# Substitutions in a nanobody designed against nitroreductase

The target was a nitroreductase from Actinomycetes.

Target sequence: MSDWNQQIIDEFRANGGDVRTNGFGRGLVLLHHRGARTGTERVSPVAGIRVDEDTWLAAASKGGAPDNPAWFHNLLAHPDVEIETPDDGTVPVRATQLVGAERDAAWARFTERSEGFRSYEQRTTRTIPVLQLTRRQA

Starting nanobody, numbered sequentially along the chain: EVQLVESGGGLVQPGRSLTLSCAASGFKRNILDDGWYRQAPGKQRELVAAIEIVDPYYADSVKGRFTISRDNAKNSIYLQMNSLRPEDTALYYCAADLFFEKRTYWGQGTQVTVSS

Computed backbone of the complex, before any changes:
Amino acid sequence: MSDWNQQIIDEFRANGGDVRTNGFGRGLVLLHHRGARTGTERVSPVAGIRVDEDTWLAAASKGGAPDNPAWFHNLLAHPDVEIETPDDGTVPVRATQLVGAERDAAWARFTERSEGFRSYEQRTTRTIPVLQLTRRQA
Amino acid sequence: EVQLVESGGGLVQPGRSLTLSCAASGFKRNILDDGWYRQAPGKQRELVAAIEIVDPYYADSVKGRFTISRDNAKNSIYLQMNSLRPEDTALYYCAADLFFEKRTYWGQGTQVTVSS
Repeated sequence: MSDWNQQIIDEFRANGGDVRTNGFGRGLVLLHHRGARTGTERVSPVAGIRVDEDTWLAAASKGGAPDNPAWFHNLLAHPDVEIETPDDGTVPVRATQLVGAERDAAWARFTERSEGFRSYEQRTTRTIPVLQLTRRQA
Repeated sequence: EVQLVESGGGLVQPGRSLTLSCAASGFKRNILDDGWYRQAPGKQRELVAAIEIVDPYYADSVKGRFTISRDNAKNSIYLQMNSLRPEDTALYYCAADLFFEKRTYWGQGTQVTVSS
């Protein structure tokens, strides 16, 4: 996993968030997160949706796997982190889990944009969490 | 036009290995997910393995035996199938979803047959 994970990260950083050679375009953010148990720092590229000047969404889809991805748990345990974004560079954010109707509305943004997210929903019985990432004041 | 072309299928004995390849062309940027599905005669098509950006997913029936991988430079995905069983016999399809399209793209399939 680390080789192609790092390849995506390197291209993102080298091209201002445009992961063209690897085929992802400008649809990613890089989540910085710290292991909930270990404290180990990690960077994970994920699909990101920007909803306004200060707010991004990330879905804990993990391809429709039955368990949530590790970065979801890490961000709940250590929610004050940074993300790297195509338009704004590195942004300090606070992660919060959306629930109920807010989660459903946010999830709809993902499924409205790609059939893949609808497919993930069909693959699993878990309700795929959506994290809101809100710009923090320094 | 987006096109997906599978290769690498064949007849193999139980316990052996096989590598499937899926070459993609005509892709616009913004790939979300690539994956492998299979369909045995008389059964529904089922997901075998997929990658959302960097996160792989595997069906329970293949965990520990199959590995999905991606070579972005060649715009290709692979399925390494180890310890093959007769139950793995199926037509194997690759598929792709893009960020900004409400459509799944499918290949034509490559046959894998596992028998003595």

All structures and changes in binding were computational predictions, and none was checked by experiment.

## Round 1: Leu32Phe + Lys102Tyr

Binder Leu32, in CDR1, packed against target Gly116, Phe117 and Tyr120, while Lys102, in CDR3, lay near the like-charged target Arg118. Replacing both was predicted to impair binding severely, and the starting design remained the parent. No reliable complex emerged. Phenylalanine may have been too bulky, although its effect could not be separated from the tyrosine's.

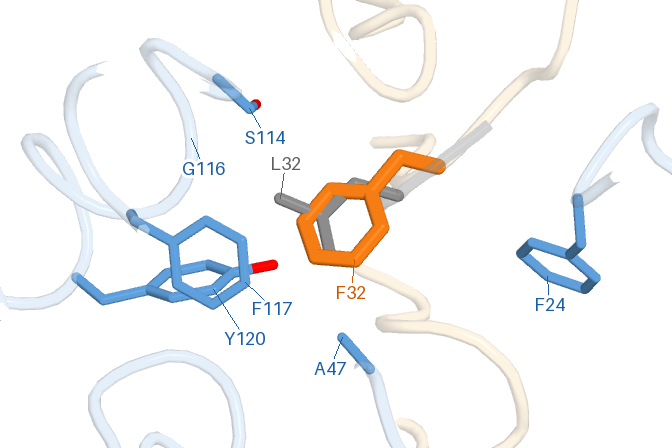
Leu32Phe, with the old side chain in gray, the new one in orange, and target residues including Gly116, Phe117 and Tyr120 in blue. Dashes in these pictures mark polar contacts in a single prediction; only those that persist from model to model count as bonds in the text.

## Round 2: Tyr57Val + Phe100Asn

In CDR2, Tyr57 rested on target loop residues Gly64 and Ala65. In CDR3, Phe100 lay against target Arg113 and shared a backbone hydrogen bond with it. Predicted binding improved, and this variant became the parent.

Val57 contacted target Gly63 and Ala65, whereas Asn100 only grazed Arg113. Binder Asn72 gained a hydrogen bond to target Gln7, and binder Phe99 reached target Phe24. Binder Arg29 lost both its salt bridge to target Asp18 and its proximity to the like-charged Arg20. The smaller side chains may have let the nanobody settle differently.

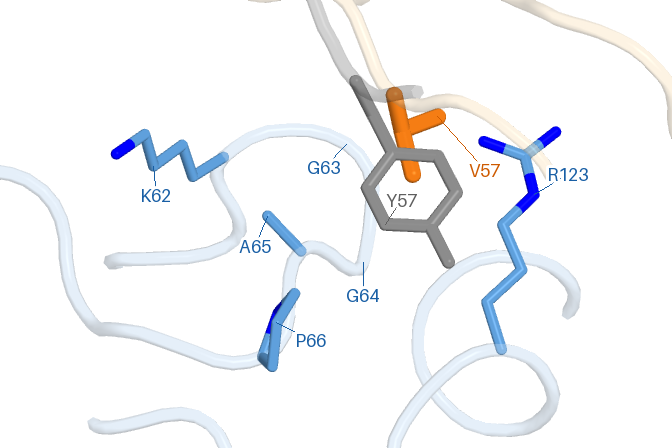
Tyr57Val beside target Gly63, Gly64 and Ala65.

## Round 3: Asp33Leu + Val57Thr

Asp33, in CDR1, touched and hydrogen-bonded to target Tyr120, and Val57 met target Gly63 and Ala65. The pair was expected to reduce affinity greatly and was dropped. Leu33 contacted target Gly63 and Tyr120 without the hydrogen bond, and Thr57 kept only Ala65. Binder Leu47 and Asp55 lost target Arg123 and Lys62, respectively, while CDR1 backbone bonding shifted toward target Asn22. Losing the polar link to Tyr120 plausibly contributed.

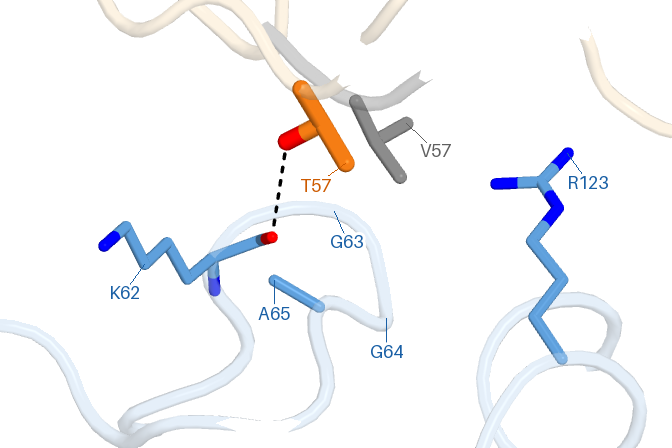
Val57Thr with target Lys62 to Ala65 and Arg123.

## Round 4: Asp33Leu + Ile53Gly

Ile53, in CDR2, sat in a hydrophobic patch formed by target Phe24, Leu28, Pro45, Val46 and Ala47, while Asp33 bonded to target Tyr120. By the model, the variant was far less likely to bind, so the parent stood. Its position on the target was uncertain. Glycine would leave the patch uncovered, probably compounding the loss of the aspartate.

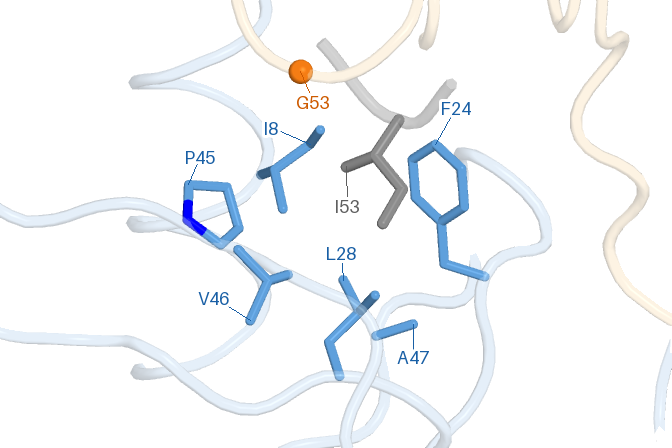
Ile53Gly laid onto the earlier design's pose, among target Phe24, Leu28 and Pro45 to Ala47.

## Round 5: Ile53Ala + Asp97Gly

Ile53 covered that same patch, and Asp97, in CDR3, lay against target Glu115 and Gly116. Predicted binding fell sharply, and neither substitution was kept. With no dependable structure, the explanation was tentative: alanine buries much less surface than isoleucine, and glycine could have loosened CDR3.

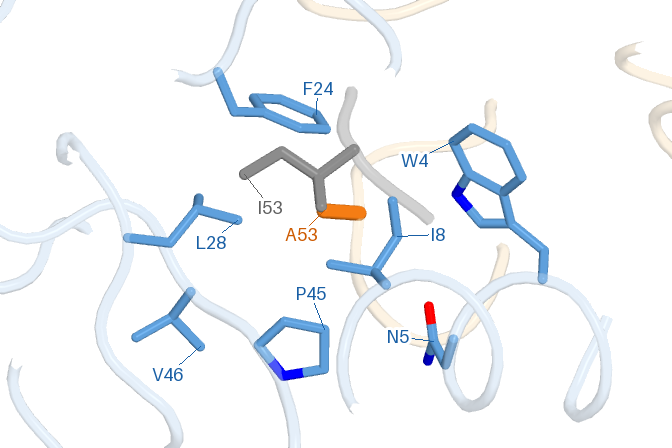
Ile53Ala near target Phe24, Leu28, Pro45 and Val46.

## Round 6: Asp33Trp + Val54Thr

Val54, in CDR2, contacted target Trp4, Asn5 and Pro45, and Asp33 engaged target Tyr120. These substitutions were predicted to diminish binding greatly and were discarded. The nanobody could not be placed with confidence. Tryptophan may have crowded Tyr120, while threonine, though shaped like valine, would bring a hydroxyl into largely nonpolar surroundings.

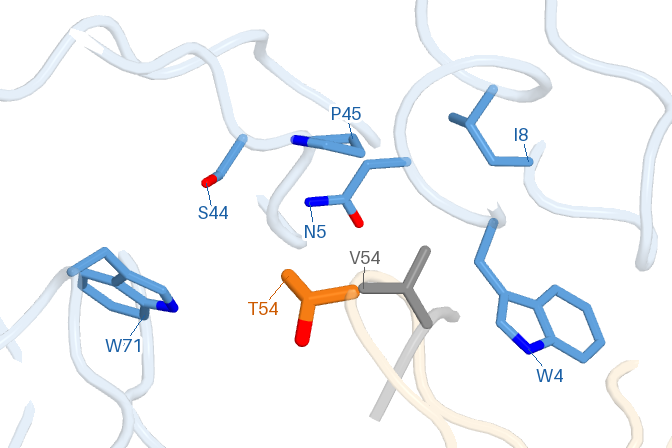
Val54Thr beside target Trp4, Asn5 and Pro45.

## Round 7: Ile51Phe + Phe99Arg

Ile51, in CDR2, touched target Trp4, and Phe99, in CDR3, lay against target Phe24, Gly27, Leu28 and Ala47. A large loss of affinity was expected, and the parent was retained. No convincing binding mode was found. Placing a charge on that nonpolar surface could have been costly, as could the extra bulk at position 51.

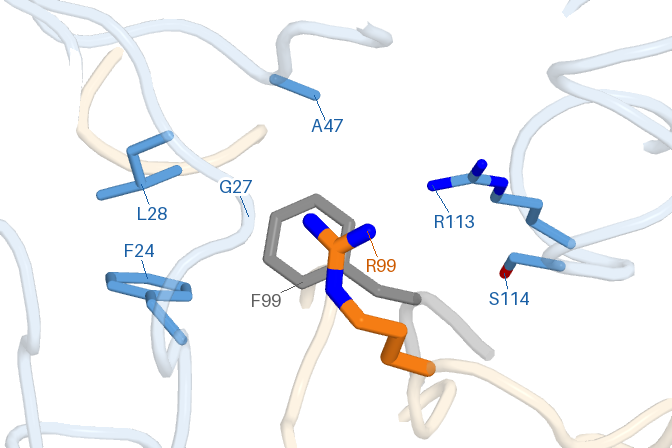
Phe99Arg with target Phe24, Gly27, Leu28 and Ala47.

## Round 8: Asp33Ala + Lys102Ile

In the parent, Asp33 bonded to target Tyr120, and Lys102 touched target Glu112 close to Arg118. Predicted binding was much reduced, and the variant was set aside. Its interface was unresolved, but any relief of repulsion from Arg118 apparently failed to offset the interactions given up.

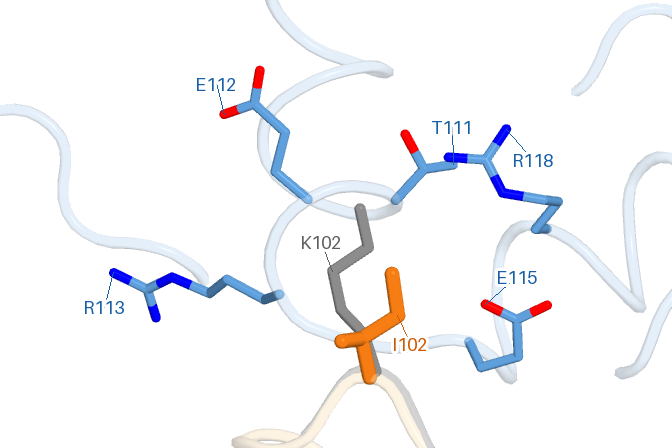
Lys102Ile superimposed on the earlier design's pose, near target Glu112 and Arg118.

## Round 9: Leu32Glu + Asn100Asp

Leu32 rested on target Gly116, Phe117 and Tyr120, whereas Asn100 made only marginal contact with target Arg113. The acidic pair was predicted to impair binding severely and was not adopted. The model offered no trustworthy complex. One likely cost was stripping water from a glutamate beside the target's aromatic rings.

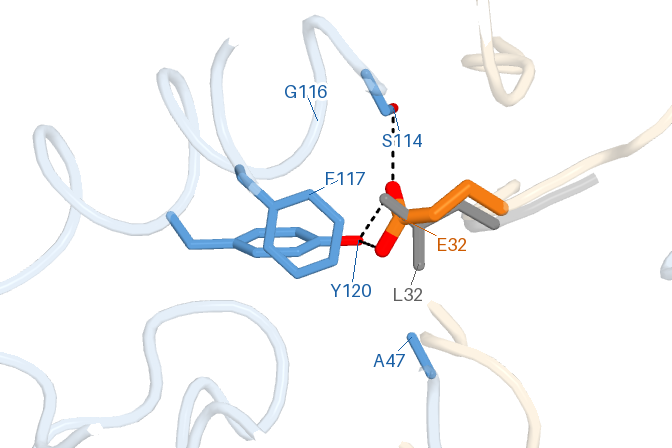
Leu32Glu facing target Gly116, Phe117 and Tyr120.

## Round 10: Glu52Leu + Phe99Tyr

Glu52, in CDR2, hydrogen-bonded to target Ser61 and the backbone of Lys62 and Gly63, and also touched Tyr120. Phe99 occupied the surface around target Gly27 and Leu28. The variant was modelled as far less likely to bind, leaving the parent in place. Its contacts could not be assigned, but leucine's side chain cannot accept hydrogen bonds, so the hold on the Ser61 loop was probably lost.

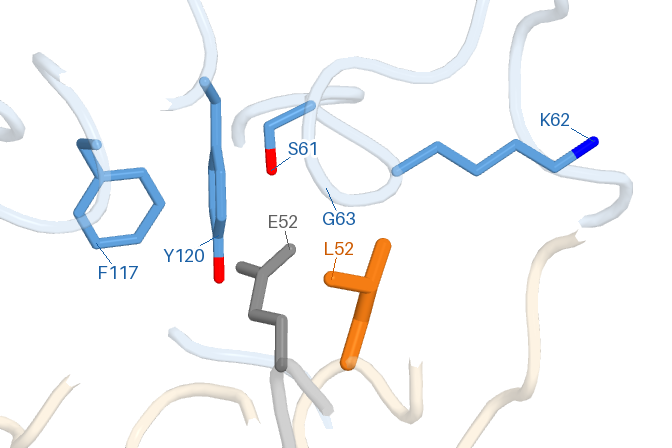
Glu52Leu beside target Ser61, Lys62, Gly63 and Tyr120.

## Round 11: Glu52Phe + Asp97Tyr

Glu52 held the target's Ser61 loop, and Asp97 met target Glu115 and Gly116. Exchanging both for aromatic residues was expected to reduce affinity greatly, and the parent was kept. No well-defined complex resulted. Phenylalanine would forfeit the loop hydrogen bonds, and either ring may have been too large.

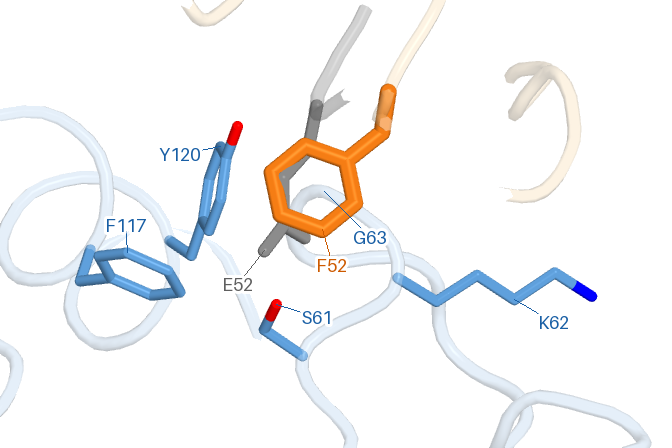
Glu52Phe with target Ser61 to Gly63, Phe117 and Tyr120.

## Round 12: Lys28Ile + Asp34Met

Neither Lys28 nor Asp34, both in CDR1, made persistent contact with the target. Their replacement was predicted to boost binding, and the variant became the new parent. Ile28 and Met34 likewise had no lasting target partners, and binder Phe99 lost its contact with target Phe24. The contacts did not explain the gain, although an effect on CDR1 conformation was possible.

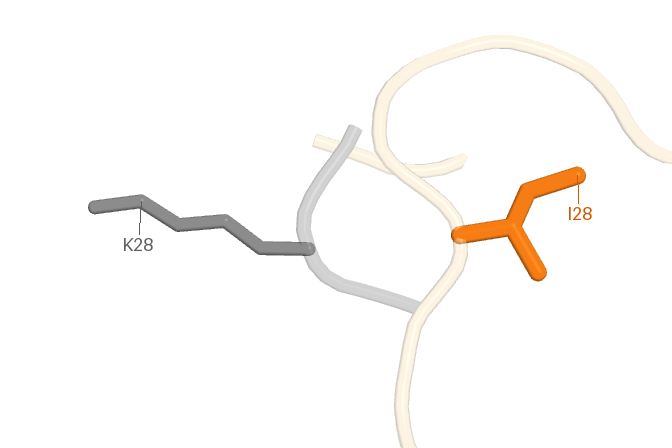
Lys28Ile, with the old binder laid onto the new pose and no target residue near enough to draw.

## Round 13: Leu32Glu + Asp97Ser

Both positions faced one target helix, Leu32 at Gly116, Phe117 and Tyr120, and Asp97 at Glu115 and Gly116. Predicted binding dropped steeply, and the pair was rejected. The bound arrangement was uncertain. As in round 9, a buried charge at position 32 was a plausible cause, though glutamate was never tested alone.

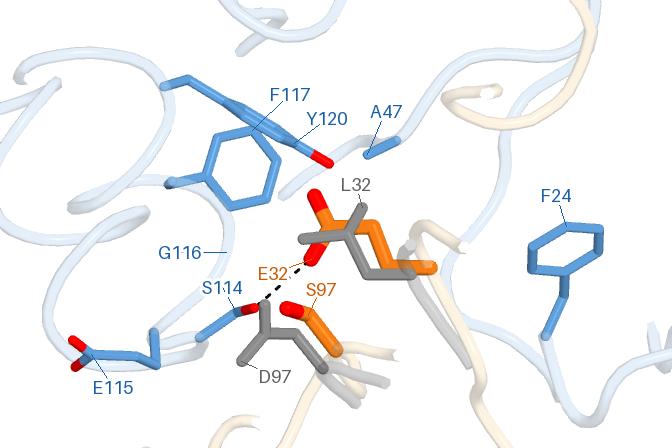
Leu32Glu + Asp97Ser along target Glu115, Gly116, Phe117 and Tyr120.

## Round 14: Glu52Val + Leu98Tyr

Glu52 bonded to the target's Ser61 loop, and the backbone of Leu98, in CDR3, bonded to target Ser114. The substitutions were predicted to diminish binding greatly and were not carried forward. No reliable placement was obtained. Valine, like the larger leucine and phenylalanine, lacks a carboxylate, suggesting that polarity mattered more than size at position 52.

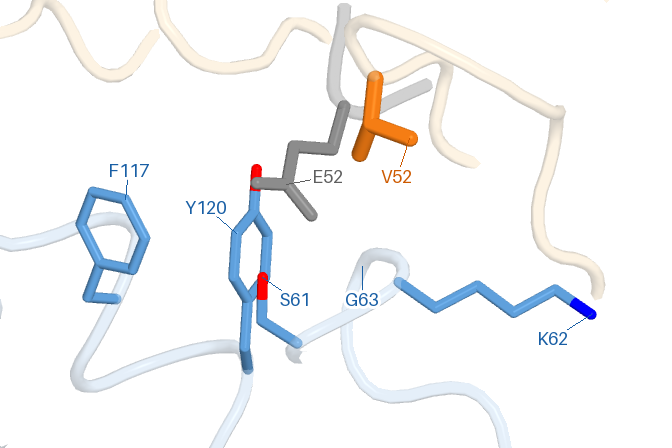
Glu52Val near target Ser61, Lys62 and Gly63.

## Round 15: Val57Tyr + Lys102Gly

Val57 contacted target Gly63 and Ala65, and Lys102 lay against target Glu112 near Arg118. By the model, this variant was much less likely to bind, and the parent stood. Its contacts were indeterminate. Tyr57 had been compatible with the starting interface, so the flexibility or lost packing of Gly102 may have contributed.

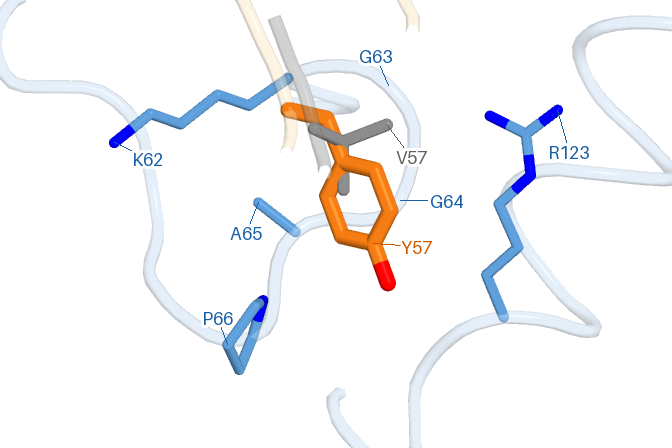
Val57Tyr beside target Lys62 to Pro66 and Arg123.

## Round 16: Leu32Ile + Glu101Tyr

Leu32 sat against target Gly116, Phe117 and Tyr120, while Glu101, in CDR3, formed backbone hydrogen bonds with target Arg113 and Glu115. Predicted binding was greatly reduced, and both substitutions were discarded. The model settled on no clear complex. Isoleucine's branching near the backbone may have spoiled the fit, or tyrosine may have disturbed the CDR3 backbone pairing.

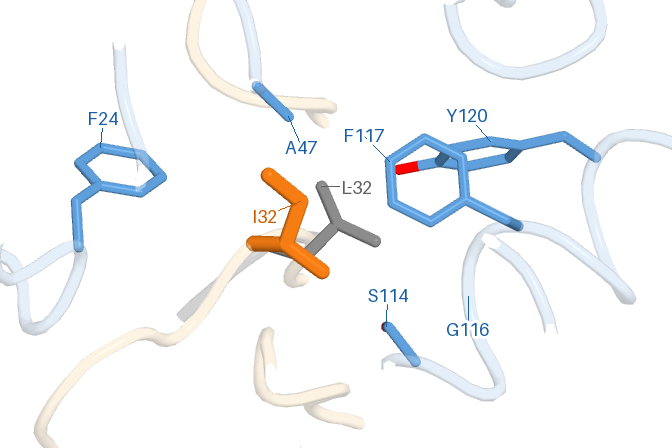
Leu32Ile with target Gly116, Phe117 and Tyr120.

## Round 17: Asp97Asn + Phe99His

Asp97 touched target Glu115 and Gly116, and Phe99 by then contacted target Gly27, Ala47 and Phe117. The pair was expected to enhance affinity and was kept. Asn97 retained only target Gly116, and His99 only target Gly27. Binder Ile31 gained packing against target Gly23, while binder Asp33 lost a salt bridge to target Arg123. These contacts did not readily explain the improvement, but removing a negative charge near target Glu115 may have helped.

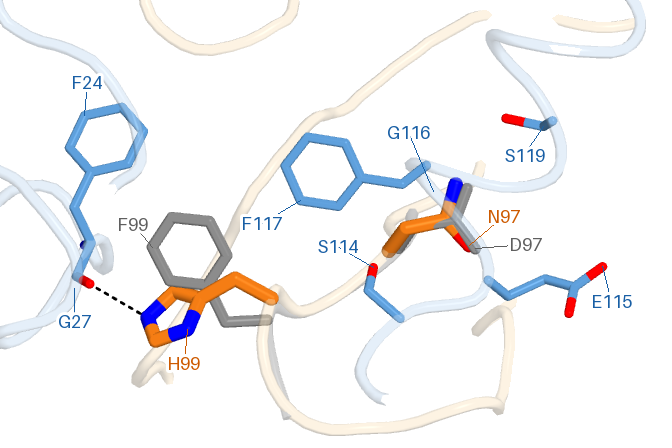
Asp97Asn + Phe99His among target Gly27, Glu115, Gly116 and Phe117.

## The resulting design and the target's preferences

The best design came from round 17 and carried Lys28Ile + Asp34Met + Tyr57Val + Asp97Asn + Phe99His + Phe100Asn. Its predicted binding was far better than that of the starting nanobody, and its interface was modelled with confidence.

Final sequence: EVQLVESGGGLVQPGRSLTLSCAASGFIRNILDMGWYRQAPGKQRELVAAIEIVDPVYADSVKGRFTISRDNAKNSIYLQMNSLRPEDTALYYCAANLHNEKRTYWGQGTQVTVSS

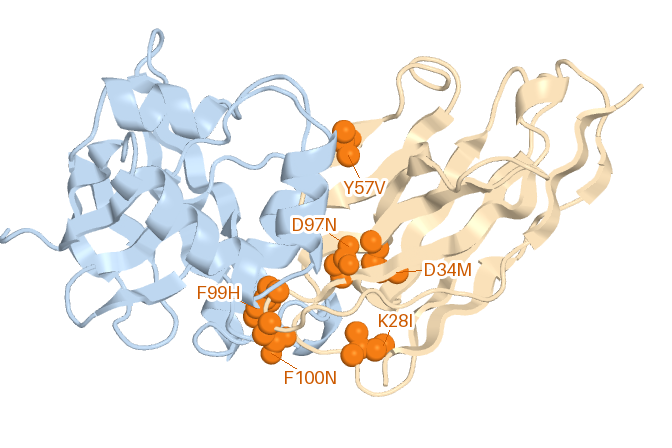
The whole final complex, with the target in pale blue, the binder in pale orange and side chains differing from the start as orange spheres.

Because substitutions always came in pairs, preferences at single positions remained inferences. The predictions favored an aliphatic core: Leu32 against target Phe117 and Tyr120, Ile53 in the patch around target Phe24 and Leu28, and Val54 on target Trp4. Beside it, they favored hydrogen-bond acceptors, with Glu52 at the target's Ser61 loop and Asp33 at target Tyr120. Backbone hydrogen bonds also tied binder positions 30 and 31 to target Gly23, and positions 98 and 101 to target Arg113 through Glu115.

Around this core, the predictions favored compact valine at binder position 57 with asparagine at 100, neutral asparagine at 97 with histidine at 99, and isoleucine at 28 with methionine at 34. They disfavored variants that charged or reshaped Leu32, shortened Ile53, made Asp33 or Glu52 nonpolar, placed arginine at 99, or replaced Lys102.